Biochemist: The target is a phage tail tube protein from Eubacteriales, possibly just one domain: MAKKIAGVDVLLMVEIGGQKVAIGGQKGASLTRTAETIDVTDKTSGGWSESIMGLKSWSIECEGLVTLGDQGLEHLHTCFDNGTLIDAVIKVGGNDGYSYKGKVLLTEFPEEYAQDDAATYSATLQGVSALVRTNNTPVQE

The starting design is a 70-residue minibinder: SEERRRKEKIMMLLILKKFLEKGIISEEIFERNLKEVAEEFGEPDATVEEMKEEVEKYKREHEEALRRNQ

Folding the sequences together gives this model.
Amino acid sequence: MAKKIAGVDVLLMVEIGGQKVAIGGQKGASLTRTAETIDVTDKTSGGWSESIMGLKSWSIECEGLVTLGDQGLEHLHTCFDNGTLIDAVIKVGGNDGYSYKGKVLLTEFPEEYAQDDAATYSATLQGVSALVRTNNTPVQE
Amino acid sequence: SEERRRKEKIMMLLILKKFLEKGIISEEIFERNLKEVAEEFGEPDATVEEMKEEVEKYKREHEEALRRNQ
């Protein structure tokens, strides 16, 4: 029986020192996967074109509320300031679900400050590695 | 496997080069991440210049293979 996944069952995390740390205050995240556009018609060439089509891109857009003292958000700030890679994990669902894992560069990290309201952030994370999907719980008897 | 790891390195290098060409990242960020890739894939002694040469080699090989399928 298939299950629907509500948005609240999707969690963006970063790995810090081998530990998965949730990004604080997140209100939503989206994953986009795009095959690289190739000008050459690869379907007429045999197996060589499949190697070229292996260059796929992906990105994550995340938004939420600024959360002071949050380890995940502080990691994003550090990596943004240094231009360094982030180990990203998107957990979809619970034990019956799956996770995406890959390395990203954080390329846009705006914050918005409205008077008398909570501050918000947005994050654009560009994939720079393969994106691997695995089950959250290995099959066991 | 060693071959899968090598393909992962090549893919990361080509993606980083593409980001540089599109202006998504700066030359400084590109070079910094070339060093990070080198360290990640067990080549901590590779210089930025050596990594740049590798990137151009892989990019040229990719483009040449593309032309041969025309």

Where do they meet?

Structural biologist: The binder's first helix lies against target Gln126 and Val128 to Ala130. Its second helix runs past target Asn82 to Leu85 and Lys103, and its third reaches target Ile38 and Ile52. All structures and effects on binding here come from computation, not experiment.

Biochemist: The starting design is our reference. Its Ala65, in the third helix, has no steady target contact. Which way does Ala65Leu shift predicted affinity?

Structural biologist: Neither way, really. Leucine reaches target Trp48 and Met53, but that extra hydrophobic contact seems to count for little.

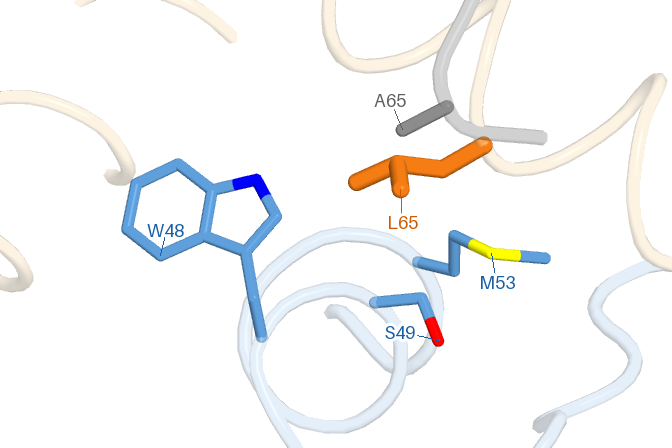
Ala65Leu near target Trp48 and Met53, with the old side chain gray, the new one orange and target residues blue. Each close-up shows one of several predicted models, with close polar atoms joined by dashes; only those that persist from model to model count as bonds in the text.

Biochemist: Binder Glu40, in the second helix, forms a salt bridge with target Lys103. Would Glu40Gln be an upgrade?

Structural biologist: More of a wash, as predicted. Glutamine still rests against the lysine, suggesting that the charge is dispensable.

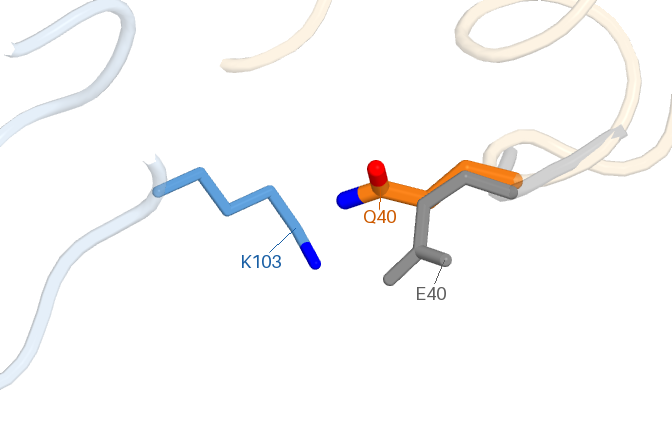
Glu40Gln beside target Lys103.

Biochemist: Binder Arg32 and Asn33 hydrogen-bond to the backbone of target Asn82 and Gly83, respectively, and Asn33 touches target Leu85. What happens with Arg32Gln+Asn33Lys+Glu40Phe, which also replaces that salt bridge?

Structural biologist: Predicted affinity falls sharply, and no reliable binding arrangement emerges. Disturbing both backbone bonds could explain it, though the phenylalanine may contribute.

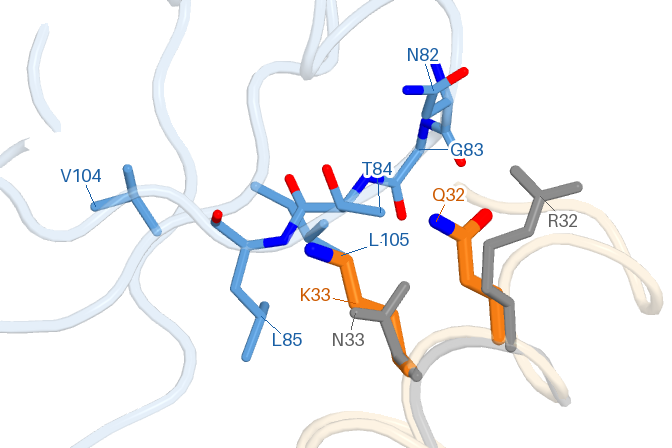
Arg32Gln and Asn33Lys laid onto the reference pose, near target Asn82 to Leu85.

Biochemist: Binder Ile29, in the second helix, touches target Gly83, while Leu66, in the third, meets target Ile38 and Ile52. Does Ile29Thr+Leu66Glu lose affinity?

Structural biologist: No, predicted affinity is preserved. Threonine keeps the Gly83 contact, and glutamate only grazes target Trp48. The binder shifts, bringing its Met11 to target Met53, Arg32 to Thr84 and Asn33 to the Leu85 backbone, which may compensate.

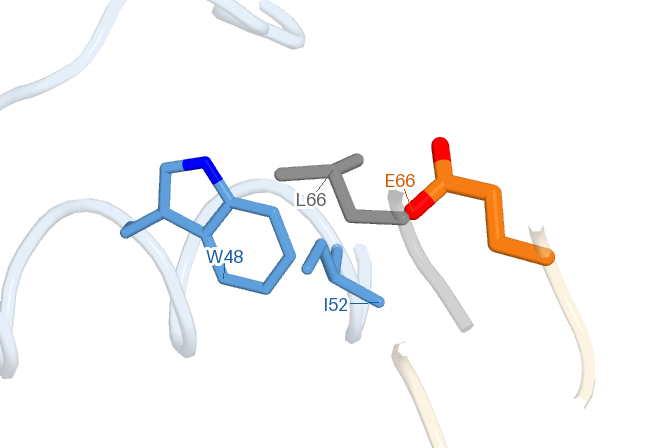
Leu66Glu near target Trp48 and Ile52, with the old binder laid onto the new pose.

Biochemist: Binder Ile25, in the loop after the first helix, just brushes target Leu105. Which way does Ile25Leu move things?

Structural biologist: Affinity is expected to stay level. Leucine sits more fully against Leu105, and a shift brings binder Ile10 onto target Trp48, without evident benefit.

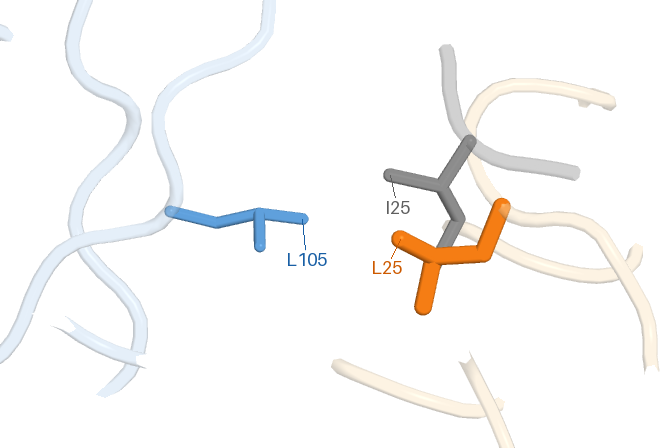
Ile25Leu beside target Leu105.

Biochemist: The reference's Met11, in the first helix, touches target Ala130, with Ile25 near target Leu105 and Ile29 on target Gly83. Is Met11Ile+Ile25Val+Ile29Leu an upgrade?

Structural biologist: No, a large predicted downgrade, with no dependable placement on the target. All three remain hydrophobic, so shape may be the problem, but I can't single out one edit.

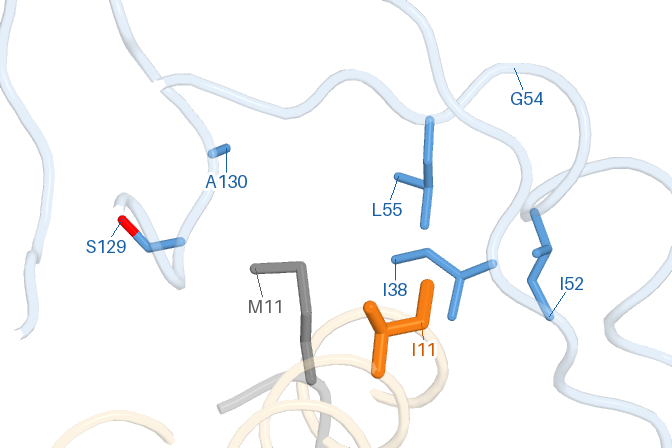
Met11Ile near target Leu55, Ser129 and Ala130.

Biochemist: Binder Lys18, in the first helix, makes a salt bridge with target Glu36. How does affinity respond to Lys18Ile?

Structural biologist: It holds steady in the prediction. The binder moves and isoleucine meets target Trp48, perhaps trading a charge pair for comparable hydrophobic contact.

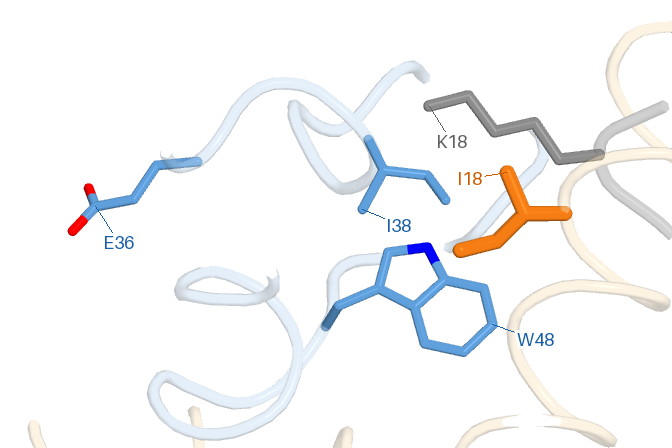
Lys18Ile near target Glu36, Ile38 and Trp48.

Biochemist: Binder Ile15, in the first helix, rests on target Val128, Ile25 brushes target Leu105, and Arg32 bonds to target Asn82. Does Ile15Leu+Ile25Leu+Arg32Tyr lose affinity?

Structural biologist: Yes, the predicted loss is large, and the complex has no trustworthy pose. Ile25Leu was tolerated alone, so suspicion falls on the other edits or the combination.

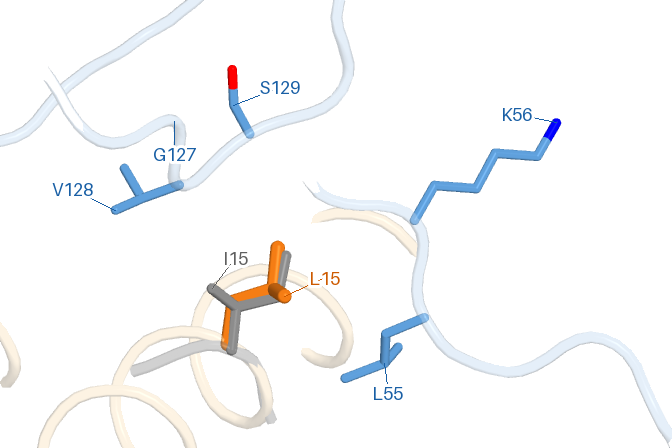
Ile15Leu near target Gly127, Val128 and Ser129.

Biochemist: Which direction for Ile25Val+Arg32Pro, again replacing the residues at target Leu105 and Asn82?

Structural biologist: Steeply downward, by prediction, with no convincing docked structure. Proline cannot donate arginine's hydrogen bond and tends to break helices, making it the likelier cause. However, Ile25Val has now appeared in two such variants.

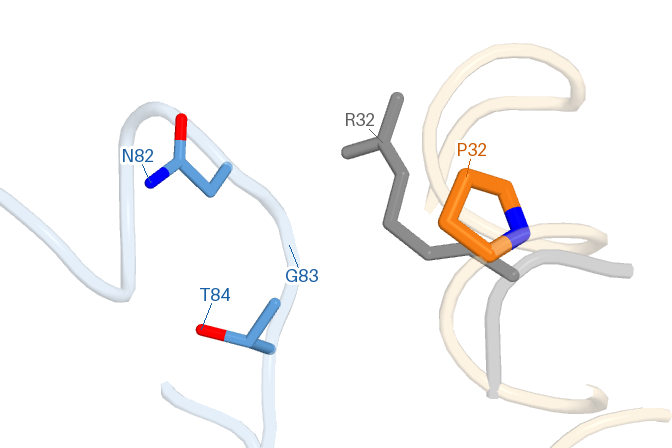
Arg32Pro laid onto the reference pose, near target Asn82, Gly83 and Thr84.

Biochemist: Lys18Glu+Ala65Thr reverses the charge paired with target Glu36 and changes an alanine with no steady contact. An upgrade?

Structural biologist: A predicted wash. The binder shifts, its glutamate skims target Ile38, and threonine finds no lasting partner. This salt bridge also looks optional.

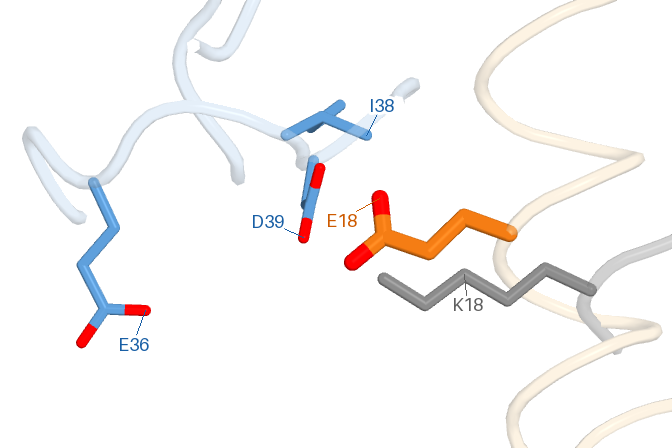
Lys18Glu near target Glu36, Ile38 and Asp39.

Biochemist: What does Ile15Thr do to affinity, at the binder's contact with target Val128?

Structural biologist: Predicted affinity rises greatly, and this becomes the reference. Threonine still touches Val128, and the binder shifts so that its Leu16 does too, while its Asn33 leaves target Leu85. The smaller side chain may let the first helix seat better, though the contacts hardly explain so large a gain.

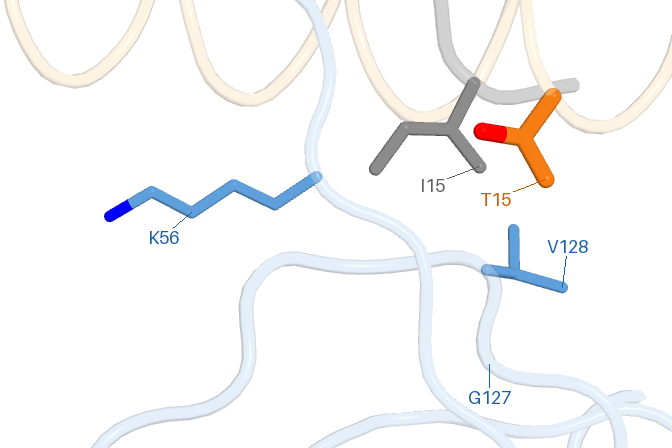
Ile15Thr near target Lys56, Gly127 and Val128.

Biochemist: Binder Leu14, in the first helix, grazes target Leu55, and Ile29 touches target Gly83. Does Leu14Tyr+Ile29Val lose affinity?

Structural biologist: No, it is predicted to be preserved. In a shifted pose, tyrosine meets target Met53 and valine keeps Gly83. With no clear gain, the reference stands.

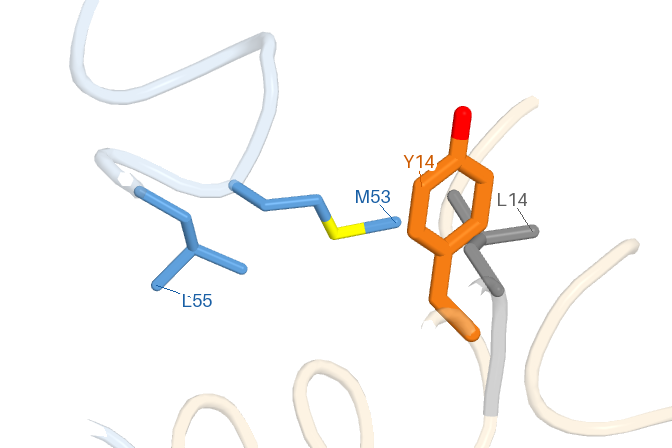
Leu14Tyr near target Met53 and Leu55.

Biochemist: Binder Met11 now contacts target Leu55, Ser129 and Ala130, while Glu40 hardly reaches target Lys103. Which way does Met11Tyr+Glu40Leu go?

Structural biologist: Upward; affinity likely rises, and both edits enter the reference. Tyrosine lies against target Val128 to Ala130 and hydrogen-bonds to the target's Lys56 backbone, while leucine rests on Lys103. As the pose shifts, binder Asn33 gains target Leu105, binder Glu36 gains target Leu85, and Thr15 leaves Val128. Tyrosine's ring and hydroxyl plausibly suit a site offering both packing and exposed backbone, and leucine may suit lysine's hydrocarbon stem. Either edit could be responsible.

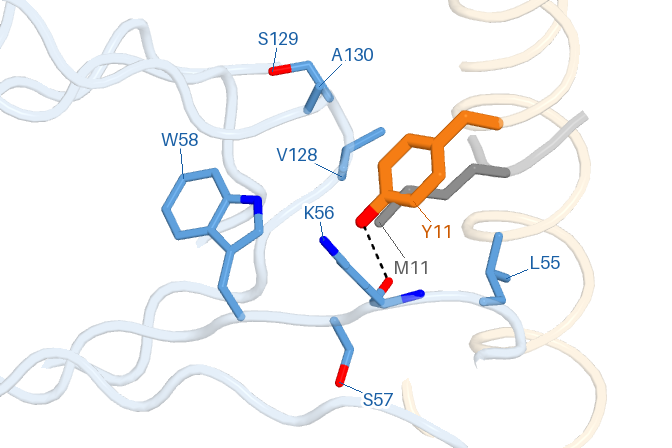
Met11Tyr near target Leu55, Lys56 and Val128 to Ala130.

Biochemist: With binder Leu40 on target Lys103, would Leu40Met be an upgrade?

Structural biologist: The prediction is a wash. Methionine keeps that contact, although binder Glu36 loses target Leu85. Either aliphatic side chain seems adequate.

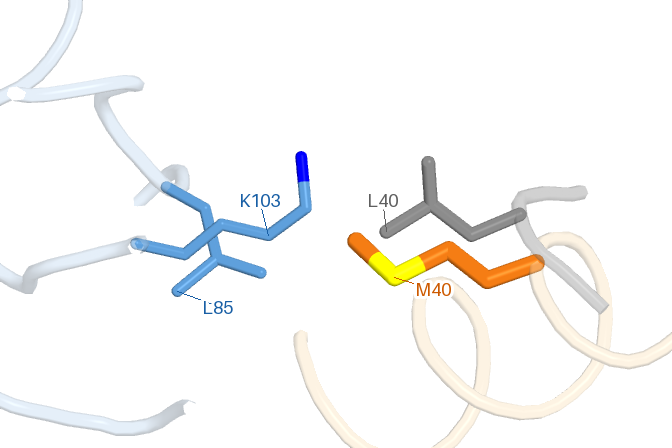
Leu40Met near target Leu85 and Lys103.

Biochemist: Binder Ile24, in the loop, sits against target Thr107. What changes with Ile24Leu?

Structural biologist: Predicted affinity holds steady. Leucine only skims target Thr107 and Gln126, and binder Tyr11 loses target Ala130, so some looseness appears tolerable.

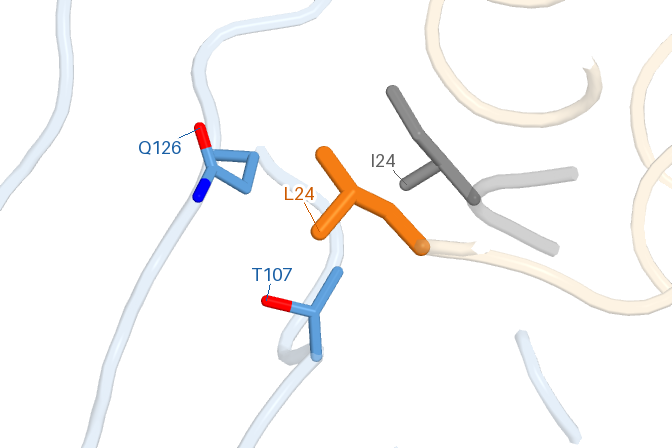
Ile24Leu near target Thr107 and Gln126.

Biochemist: In the second helix, binder Ile29 touches target Gly83, Arg32 lies against target Asn82 and bonds to its backbone, and Lys35 has no steady contact. Does Ile29Trp+Arg32Lys+Lys35Leu lose affinity?

Structural biologist: No, it gains predicted affinity and becomes the reference. Tryptophan spans target Phe80, Gly83, Leu106 and Thr107, lysine keeps the backbone bond, and leucine stays off the target. Binder Thr15 regains target Val128, Ile24 adds target Gln126, and Leu66 meets target Met53, while binder Glu36 loses target Leu85. The broad indole probably covers surface that smaller residues miss, but no variant isolates it.

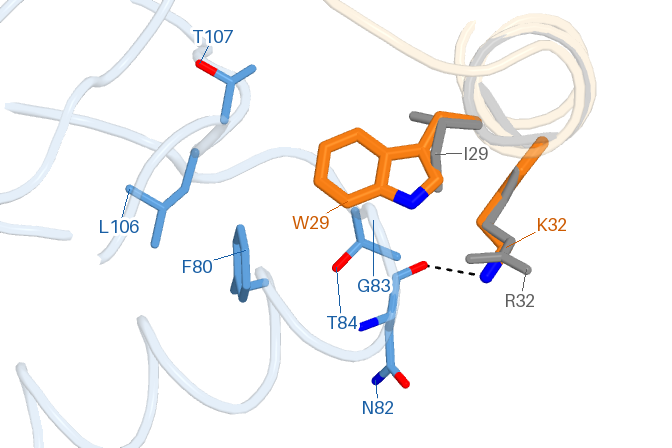
Ile29Trp and Arg32Lys near target Phe80, Asn82, Gly83, Leu106 and Thr107, with the old binder laid onto the new pose.

Biochemist: The binder's terminal Gln70 has no steady contact. Which direction for Gln70Met?

Structural biologist: Neither; affinity is likely unchanged. Methionine finds target Val40 while binder Leu66 loses target Met53, possibly an even exchange.

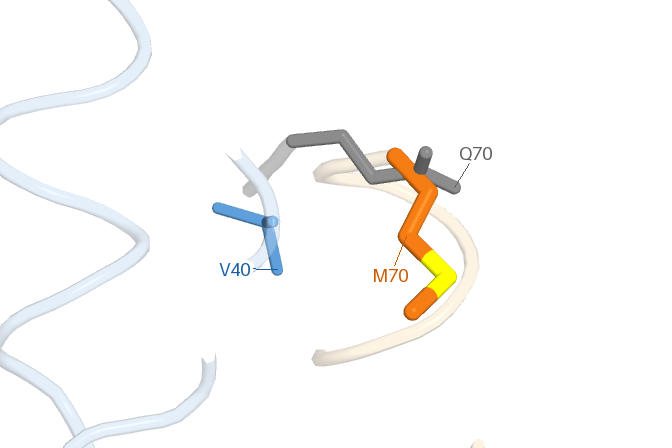
Gln70Met near target Val40, with the old binder laid onto the new pose.

Biochemist: The reference still has Leu40 against target Lys103. Is Leu40Phe an upgrade?

Structural biologist: No, a predicted downgrade. Phenylalanine still touches Lys103, and binder Leu66 moves from target Met53 to Ile38. The rigid ring may fit less comfortably than leucine or methionine, though the contacts don't settle why.

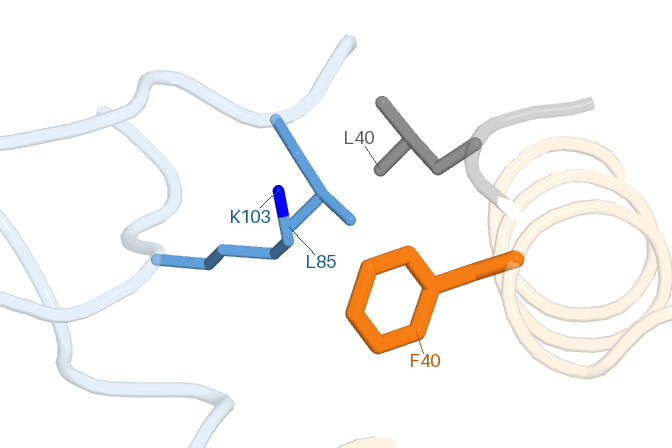
Leu40Phe near target Leu85 and Lys103.

Biochemist: Binder Lys18 pairs with target Glu36. How does affinity change with Lys18Arg?

Structural biologist: In the model it holds steady. Arginine keeps the salt bridge, and binder Leu66 loses target Met53. Position 18 again seems permissive.

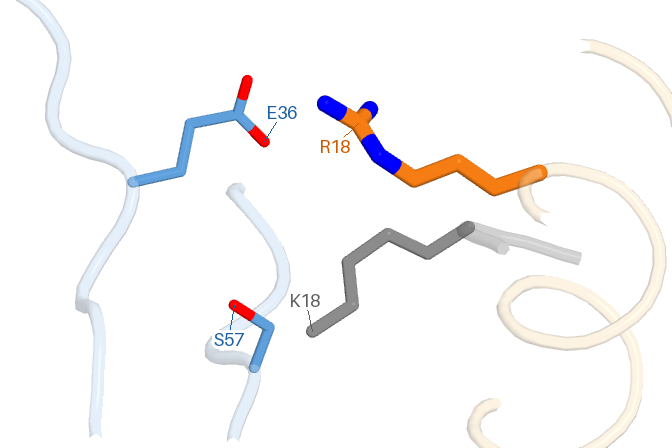
Lys18Arg near target Glu36 and Ser57.

Biochemist: Which design comes out best overall?

Structural biologist: The one carrying Met11Tyr+Ile15Thr+Ile29Trp+Arg32Lys+Lys35Leu+Glu40Leu. It has a confidently modelled interface and is predicted to bind far better than the start: SEERRRKEKIYMLLTLKKFLEKGIISEEWFEKNLLEVAELFGEPDATVEEMKEEVEKYKREHEEALRRNQ

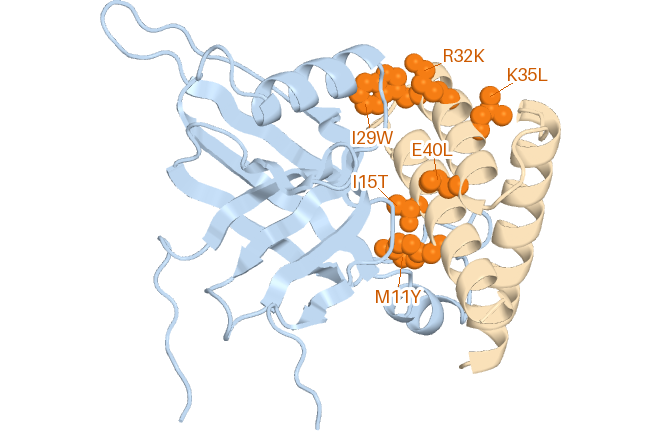
The final complex, with the target pale blue, the binder pale orange and side chains that differ from the start as orange spheres.

Biochemist: So what does this target want from a binder?

Structural biologist: The predictions favor two main contact regions. In the first helix, small Thr15 joins Met12 and Leu16 around target Val128, and Ile15Thr is the only single edit with a clear predicted gain. Nearby, binder Tyr11 combines packing with a bond to the target's Lys56 backbone, and Phe19 covers target Gln126 and Gly127.

In the second helix, they favor a broad aromatic at 29 against target Phe80 and Leu106, hydrogen-bond donors at 32 and 33 for the target's Asn82 and Gly83 backbone, and leucine or methionine at 40 against target Lys103. Some of these preferences rest on combined edits.

They disfavor phenylalanine at 40 and, less certainly, valine at 25 or anything tried at 32 other than arginine or lysine. Neither salt bridge appears essential, and extra hydrophobic contacts from positions 65 and 70 bring no predicted gain.